Engineer: The target is the bacterial toxin RelG: MPPAYRVVSTSHFARDYRTLIKRNPQVIPLIEAMIEALRQDPYNRTKQHRIKKLKGLKVGEGQWRIALGDYRIRYDIVGREVVLYTCKLRREAYRR

The starting antibody Fv is: VH: EVQLVESGGGLVQPGGSLRLSCAASGFTFSSYPMSWVRQAPGKGLEWVATITNNGGSTYYLDSVKGRFTISRDSSKNTLYLQMNSLRAEDTAVYYCAPETSSGFLYWGQGTLVTVSS VL: DIQMTQSPSSLSASVGDRVTITCKASQNIYFNLAWYQQKPGKAPKTLIYLADILFTGVPSRFSGSGSGTDFTLTISSLQPEDFATYFCLQASSYPLTFGQGTKVEIK

Computed backbone of the complex, before any changes:
Amino acid sequence: MPPAYRVVSTSHFARDYRTLIKRNPQVIPLIEAMIEALRQDPYNRTKQHRIKKLKGLKVGEGQWRIALGDYRIRYDIVGREVVLYTCKLRREAYRR
Amino acid sequence: EVQLVESGGGLVQPGGSLRLSCAASGFTFSSYPMSWVRQAPGKGLEWVATITNNGGSTYYLDSVKGRFTISRDSSKNTLYLQMNSLRAEDTAVYYCAPETSSGFLYWGQGTLVTVSS
Amino acid sequence: DIQMTQSPSSLSASVGDRVTITCKASQNIYFNLAWYQQKPGKAPKTLIYLADILFTGVPSRFSGSGSGTDFTLTISSLQPEDFATYFCLQASSYPLTFGQGTKVEIK
């Protein structure tokens, strides 16, 4: 059994998550479901997740995106770590 | 309202077995990894095991690997812990809790397991 | 494994005091830390999530801060119901590990 990835949160992700929780605490299960998917399969090798690698970005900028419902998480994969950068509603993701 | 109700604790001799259950309600059970956390009398908290939200992976404290088996049944919103080859040091209150990336959201009231001759 | 060291192991304080409890991780755990309160004979209750997010229903006198390896739980004005044992937990990697606890007692 390969070990799960270590999923860690940047300060930007933590602020985004706090903002979403204050608006709607029911967001917690949706966000945590995406995080668990990243713990298991951040490259989407099973092809069971709404994950894309975004073009034109470097490590440190959130090269990857996972989606569930209206929510999006941007992240990078560095070795066996998944680093979470942002957590936003779909329409707010275009506002940065 | 979130409820987590553990059951199946009791007195058992060393080498014996018990199966703990945790009935969950008031939240989306299938969205969270589920964990067992124990506390020996007068002692601190100790994580025991976690099963992922889809049941695909399990993780164990080293001292219980090979003796304990965590499982879940999402159709019944129930978490299980099969404990075999029990030892005196397994004596504790066992709590179940949904796990998040930064900790446990809610805790059950616990079920006591006593391993004694 | 990641070790969590709480300081102090116990403290005595009066109602109204500002109380600070610290937790130090042996490795960088970013923001992946929680704080719990436990009274004798009771299950733990969640206070703080993701290092500084106050859980639903927790009084605003509680706050969490820190990141990386050094974390702090603060009670701005201690109330009679706050006399309890407090635990931190790192949740960034398995095995999940708790601090040894800090008992807050009435002076």

Analyst: The structures and outcomes we discuss are all computed, from predictions assessed at the binding interface, rather than measured.

Engineer: Numbering each chain sequentially, what does HC S102F do in CDR-H3?

Analyst: The modelled interface improves. HC Ser102 has no stable contact, whereas phenylalanine rests against the target's helical residues Phe13, Tyr17 and Ile35, probably covering a hydrophobic patch that serine leaves open. Nearby contacts shift, and HC Ser101 gains a hydrogen bond to target Arg39. This variant becomes the baseline.

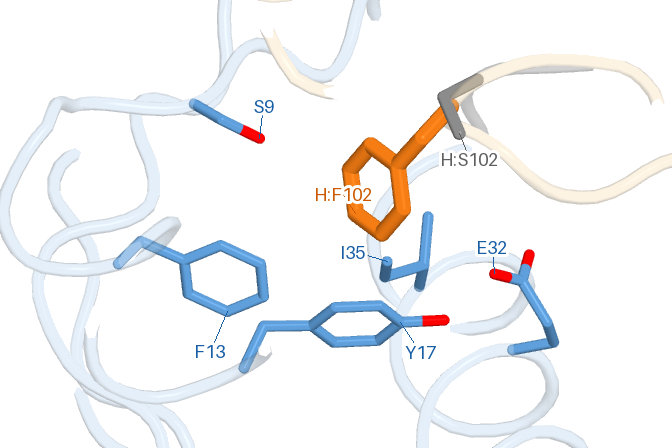
HC S102F near target Phe13, Tyr17 and Ile35, with the old side chain gray, the new one orange and target residues blue. The close-ups each come from a single predicted structure, whose polar contacts are dashed; the text follows the consensus of the predictions, so the two can differ.

Engineer: What about HC F102S/L105I?

Analyst: It ranks worse. Restoring serine gives up the hydrophobic patch, and the bond to target Arg39 goes too. HC Ile105 only grazes target Ile28, where leucine had no lasting contact. Losing the ring is the likely cause, though the mutations come together. The baseline stays.

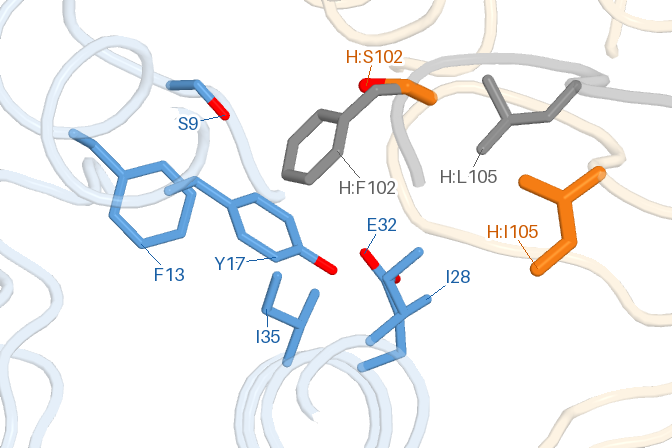
HC F102S/L105I with target Phe13, Tyr17, Ile28 and Ile35.

Engineer: And LC F31H, in CDR-L1?

Analyst: Predicted affinity is higher. Histidine keeps phenylalanine's backbone hydrogen bond with target Ser9 and its contacts with Thr10 and Ser11, while adding packing against Ser9 and Ala14. A smaller, more polar ring may suit this hydroxyl-rich stretch, where a strand leads into a helix. LC His31 joins the baseline.

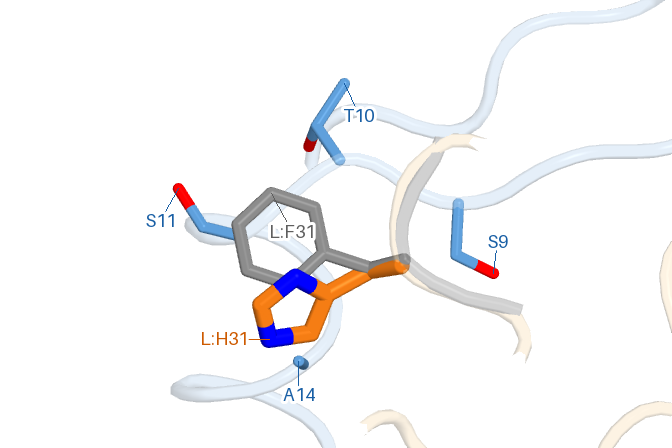
LC F31H beside target Ser9, Thr10, Ser11 and Ala14.

Engineer: How does HC S57N fare in CDR-H2?

Analyst: It ranks about the same. Serine brushes target Glu36 and Gln40, and asparagine forms a hydrogen bond to Glu36. That bond may merely replace one with water. The baseline keeps serine.

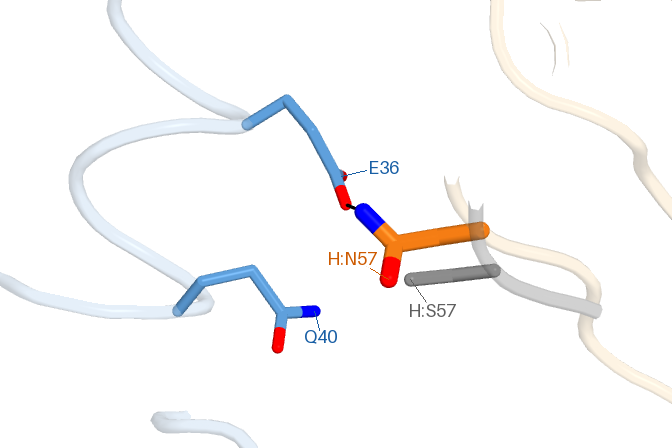
HC S57N near target Glu36 and Gln40.

Engineer: What happens with LC Y30F/S92L?

Analyst: It ranks far worse, and no reliable binding arrangement emerges. In the baseline, LC Tyr30 lies against target Val8 and Val83 and hydrogen-bonds to Glu81, while LC Ser92 in CDR-L3 hydrogen-bonds to target Arg6. Both mutations remove a hydroxyl facing these strands, so either could be responsible. Neither is kept.

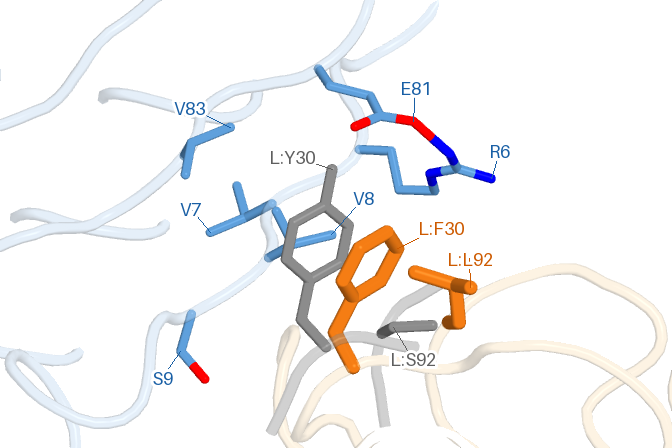
LC Y30F/S92L with target Arg6, Val8, Glu81 and Val83.

Engineer: And HC T100A with LC I53V?

Analyst: The pair is predicted to weaken binding. HC Thr100 sits against target Glu32, which alanine hardly reaches. In CDR-L2, valine still touches target Arg18, as isoleucine does. Trimming both side chains plausibly loosens the fit against the helices, but their shares are unresolved. The baseline stands.

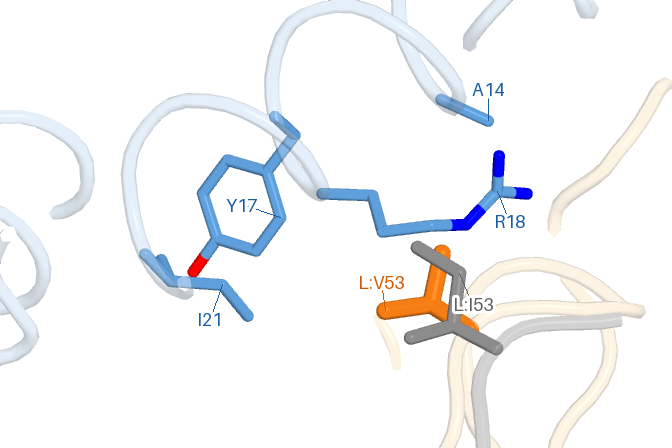
LC I53V near target Tyr17, Arg18 and Ile21.

Engineer: What comes of HC F102P with LC S92I?

Analyst: The ranking is far worse, with the complex too uncertain to read new contacts from. Proline takes away the aromatic ring facing target Phe13, Tyr17 and Ile35 and may distort CDR-H3. Isoleucine lacks serine's hydroxyl for bonding to target Arg6. Either could do harm, and both are dropped.

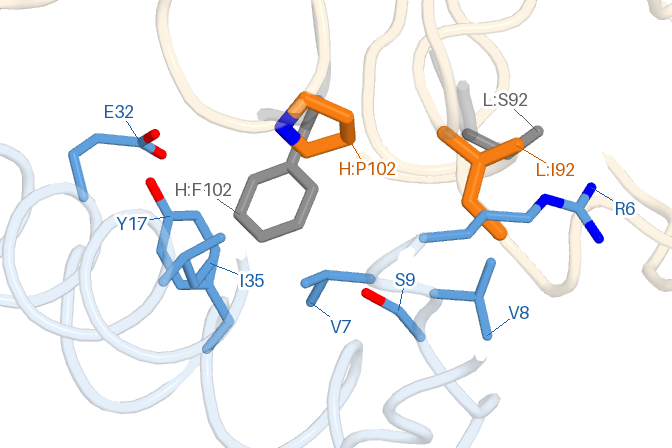
HC F102P and LC S92I, laid onto the earlier design's pose, with target Arg6, Tyr17 and Ile35.

Engineer: How about LC I29T/S92Q?

Analyst: Predicted affinity is much lower. LC Gln92 bonds to target Arg6 through its backbone, touches Val8 and hydrogen-bonds to Glu81, while position 29 loses its faint contact with Arg6. Farther away, HC Glu99 gains a salt bridge to target Arg39, but HC Tyr59 loses its bond to Gln40 and HC Ser101 its backbone bond to Glu32. The Fv may be shifting unfavorably, though the contacts don't settle why. The baseline holds.

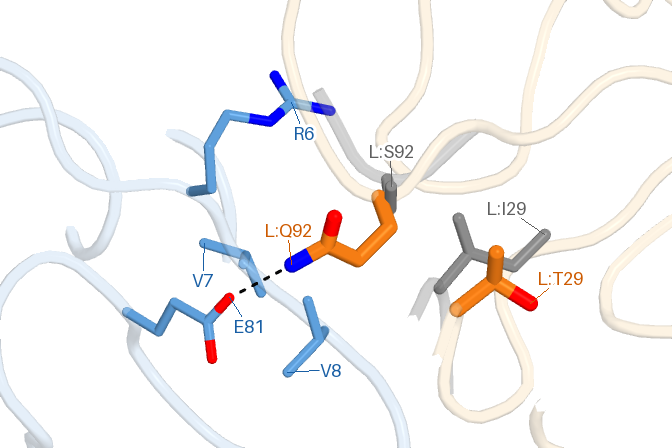
LC I29T/S92Q with target Arg6, Val7, Val8 and Glu81.

Engineer: What does LC H31E do?

Analyst: The modelled interface deteriorates sharply. Glutamate keeps the backbone bond with target Ser9 but no longer reaches Ala14. Hydrogen bonds also vanish from LC Tyr30 to target Glu81, LC Asn32 to Ser9, and HC Tyr59 to Gln40. Since phenylalanine and histidine both do better, this site seems to prefer a ring to a flexible, negatively charged side chain. Histidine stays.

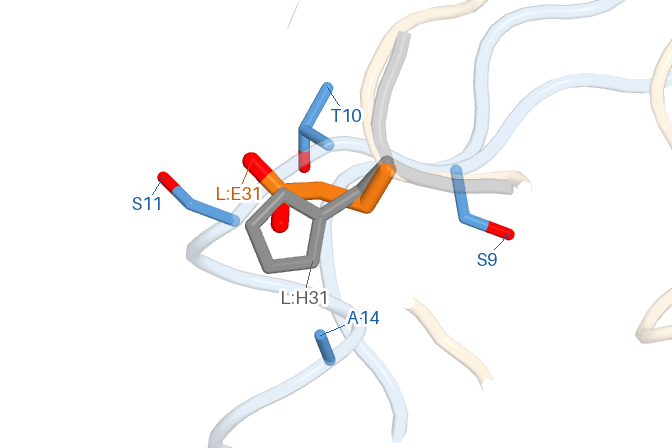
LC H31E beside target Ser9, Thr10, Ser11 and Ala14.

Engineer: And LC S92Y?

Analyst: It ranks much worse, and the prediction finds no dependable placement for the Fv. Here the mutation stands alone, replacing the serine that bonds to target Arg6. Tyrosine also has a hydroxyl, but on a far bulkier side chain. Every larger residue here appears in a poor variant, which suggests limited room, although only this one isolates the position. Serine remains.

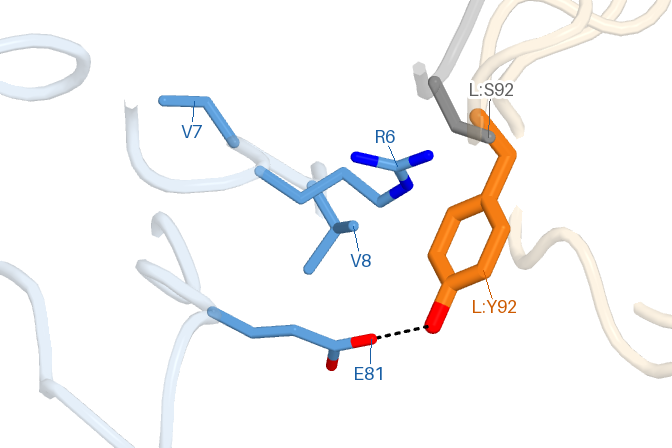
LC S92Y with target Arg6, Val7, Val8 and Glu81.

Engineer: What about HC S101Q with LC N28Q?

Analyst: This variant is predicted to weaken binding. Like serine, HC Gln101 touches target Ile35, bonds to Arg39 and makes a backbone bond to Glu32. It newly touches Val7 and bonds to its backbone, but gives up serine's other bond to Glu32. LC position 28 keeps its backbone bond to target Arg6, while LC Asn32 loses a bond to Ser9. The extra reach apparently fails to offset the losses, and the baseline keeps both original residues.

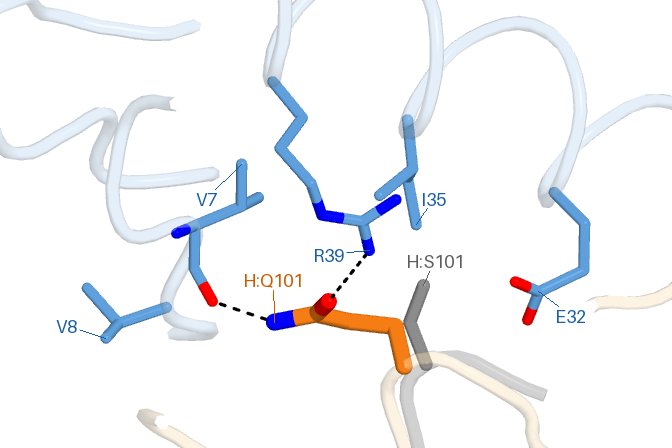
HC S101Q near target Val7, Glu32, Ile35 and Arg39.

Engineer: How does LC Y30A fare?

Analyst: Predicted affinity falls steeply. Alanine touches target Val8 and Ser9 but loses tyrosine's contact with Val83 and its bond to Glu81. Its neighbors LC His31 and Asn32 lose their bonds to the backbone of target Ser9, although Asn32 gains one to Val7. Tyrosine probably helps position the whole loop along the strand, and it stays.

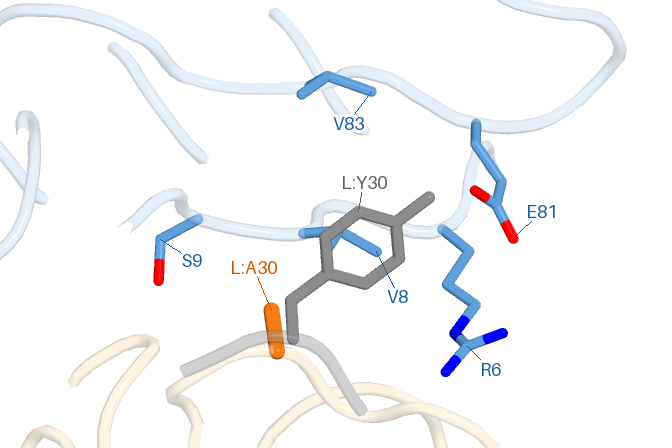
LC Y30A with target Val8, Ser9, Glu81 and Val83.

Engineer: And HC T52I, in CDR-H2?

Analyst: The modelled interface is essentially unchanged. Isoleucine makes fuller contact with target Glu36 than threonine's glancing one, but extra hydrocarbon beside this charged residue seems to earn little. The baseline keeps threonine.

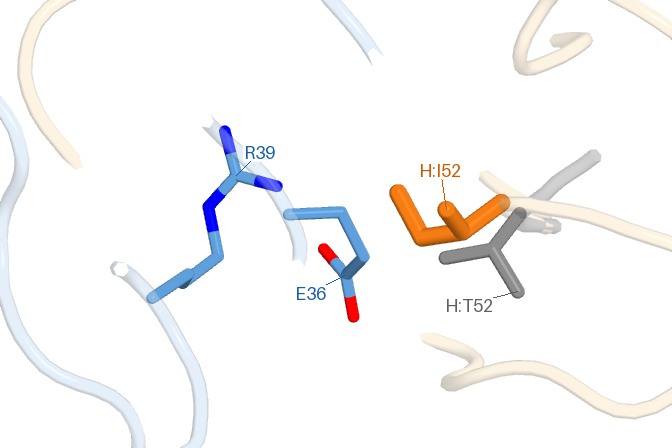
HC T52I near target Glu36 and Arg39.

Engineer: What happens with HC P33A/T100I?

Analyst: The pair is predicted to strengthen binding. Neither proline nor alanine at position 33 in CDR-H1 holds a contact with the target, and isoleucine lies against target Glu32 as threonine does, so the contacts don't explain the gain. Isoleucine might cover the glutamate's hydrocarbon stem better, or alanine might let its loop relax. Both enter the baseline.

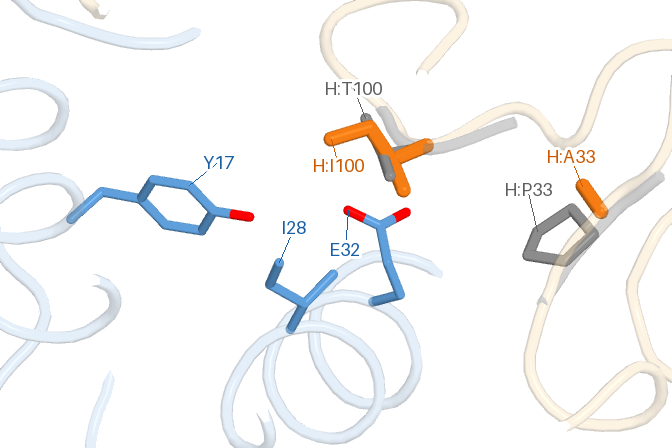
HC P33A/T100I with target Tyr17, Ile28 and Glu32.

Engineer: And LC L50N, in CDR-L2?

Analyst: The modelled interface deteriorates. Leucine nestles against target Ala14 and Tyr17. Asparagine keeps Ala14 and bonds to Ser9 but loses Tyr17, while LC Asn32 loses its own bond to Ser9. Despite some added packing nearby, this looks like swapping one hydrogen bond for another at the cost of hydrophobic contact. Leucine stays.

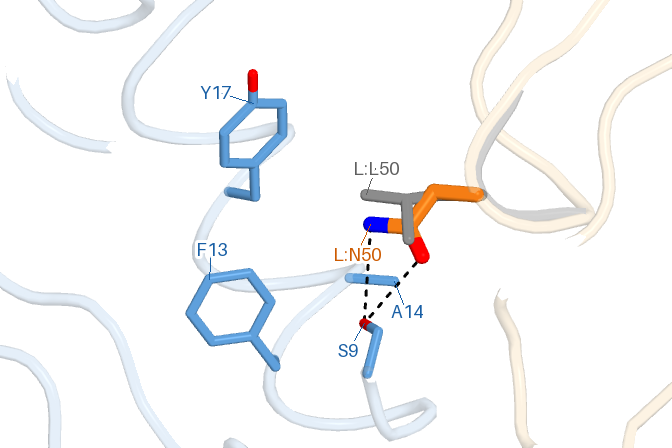
LC L50N near target Ser9, Ala14 and Tyr17.

Engineer: Which design is best overall?

Analyst: The one carrying HC P33A/T100I/S102F and LC F31H. It ranks far better than the start, and its interface is predicted with confidence. Its sequence is: VH: EVQLVESGGGLVQPGGSLRLSCAASGFTFSSYAMSWVRQAPGKGLEWVATITNNGGSTYYLDSVKGRFTISRDSSKNTLYLQMNSLRAEDTAVYYCAPEISFGFLYWGQGTLVTVSS VL: DIQMTQSPSSLSASVGDRVTITCKASQNIYHNLAWYQQKPGKAPKTLIYLADILFTGVPSRFSGSGSGTDFTLTISSLQPEDFATYFCLQASSYPLTFGQGTKVEIK

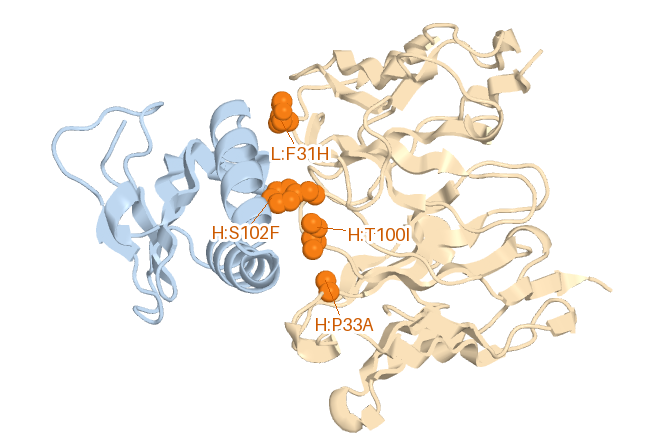
The whole final complex, with the target pale blue, the binder pale orange and side chains that differ from the start as orange spheres.

Engineer: So what does this target want from a binder?

Analyst: On the helices, the predictions favor hydrophobic cover: an aromatic ring at HC 102 against target Phe13, Tyr17 and Ile35, and leucine at LC 50 against Ala14 and Tyr17. With evidence only from paired mutations, they also favor serine at HC 101 bonding to target Glu32 and Arg39, and isoleucine at HC 100 together with alanine at HC 33.

Along the strands, they favor tyrosine at LC 30 reaching target Val8, Val83 and Glu81, histidine at LC 31 and the unchanged LC Asn32 bonding to target Ser9, and a small serine at LC 92 for Arg6.

They disfavor bulk at LC 92, glutamate at LC 31, a polar swap at LC 50, and shrinking LC Tyr30 or HC Phe102. Added contacts from CDR-H2 to target Glu36 bring no clear predicted gain.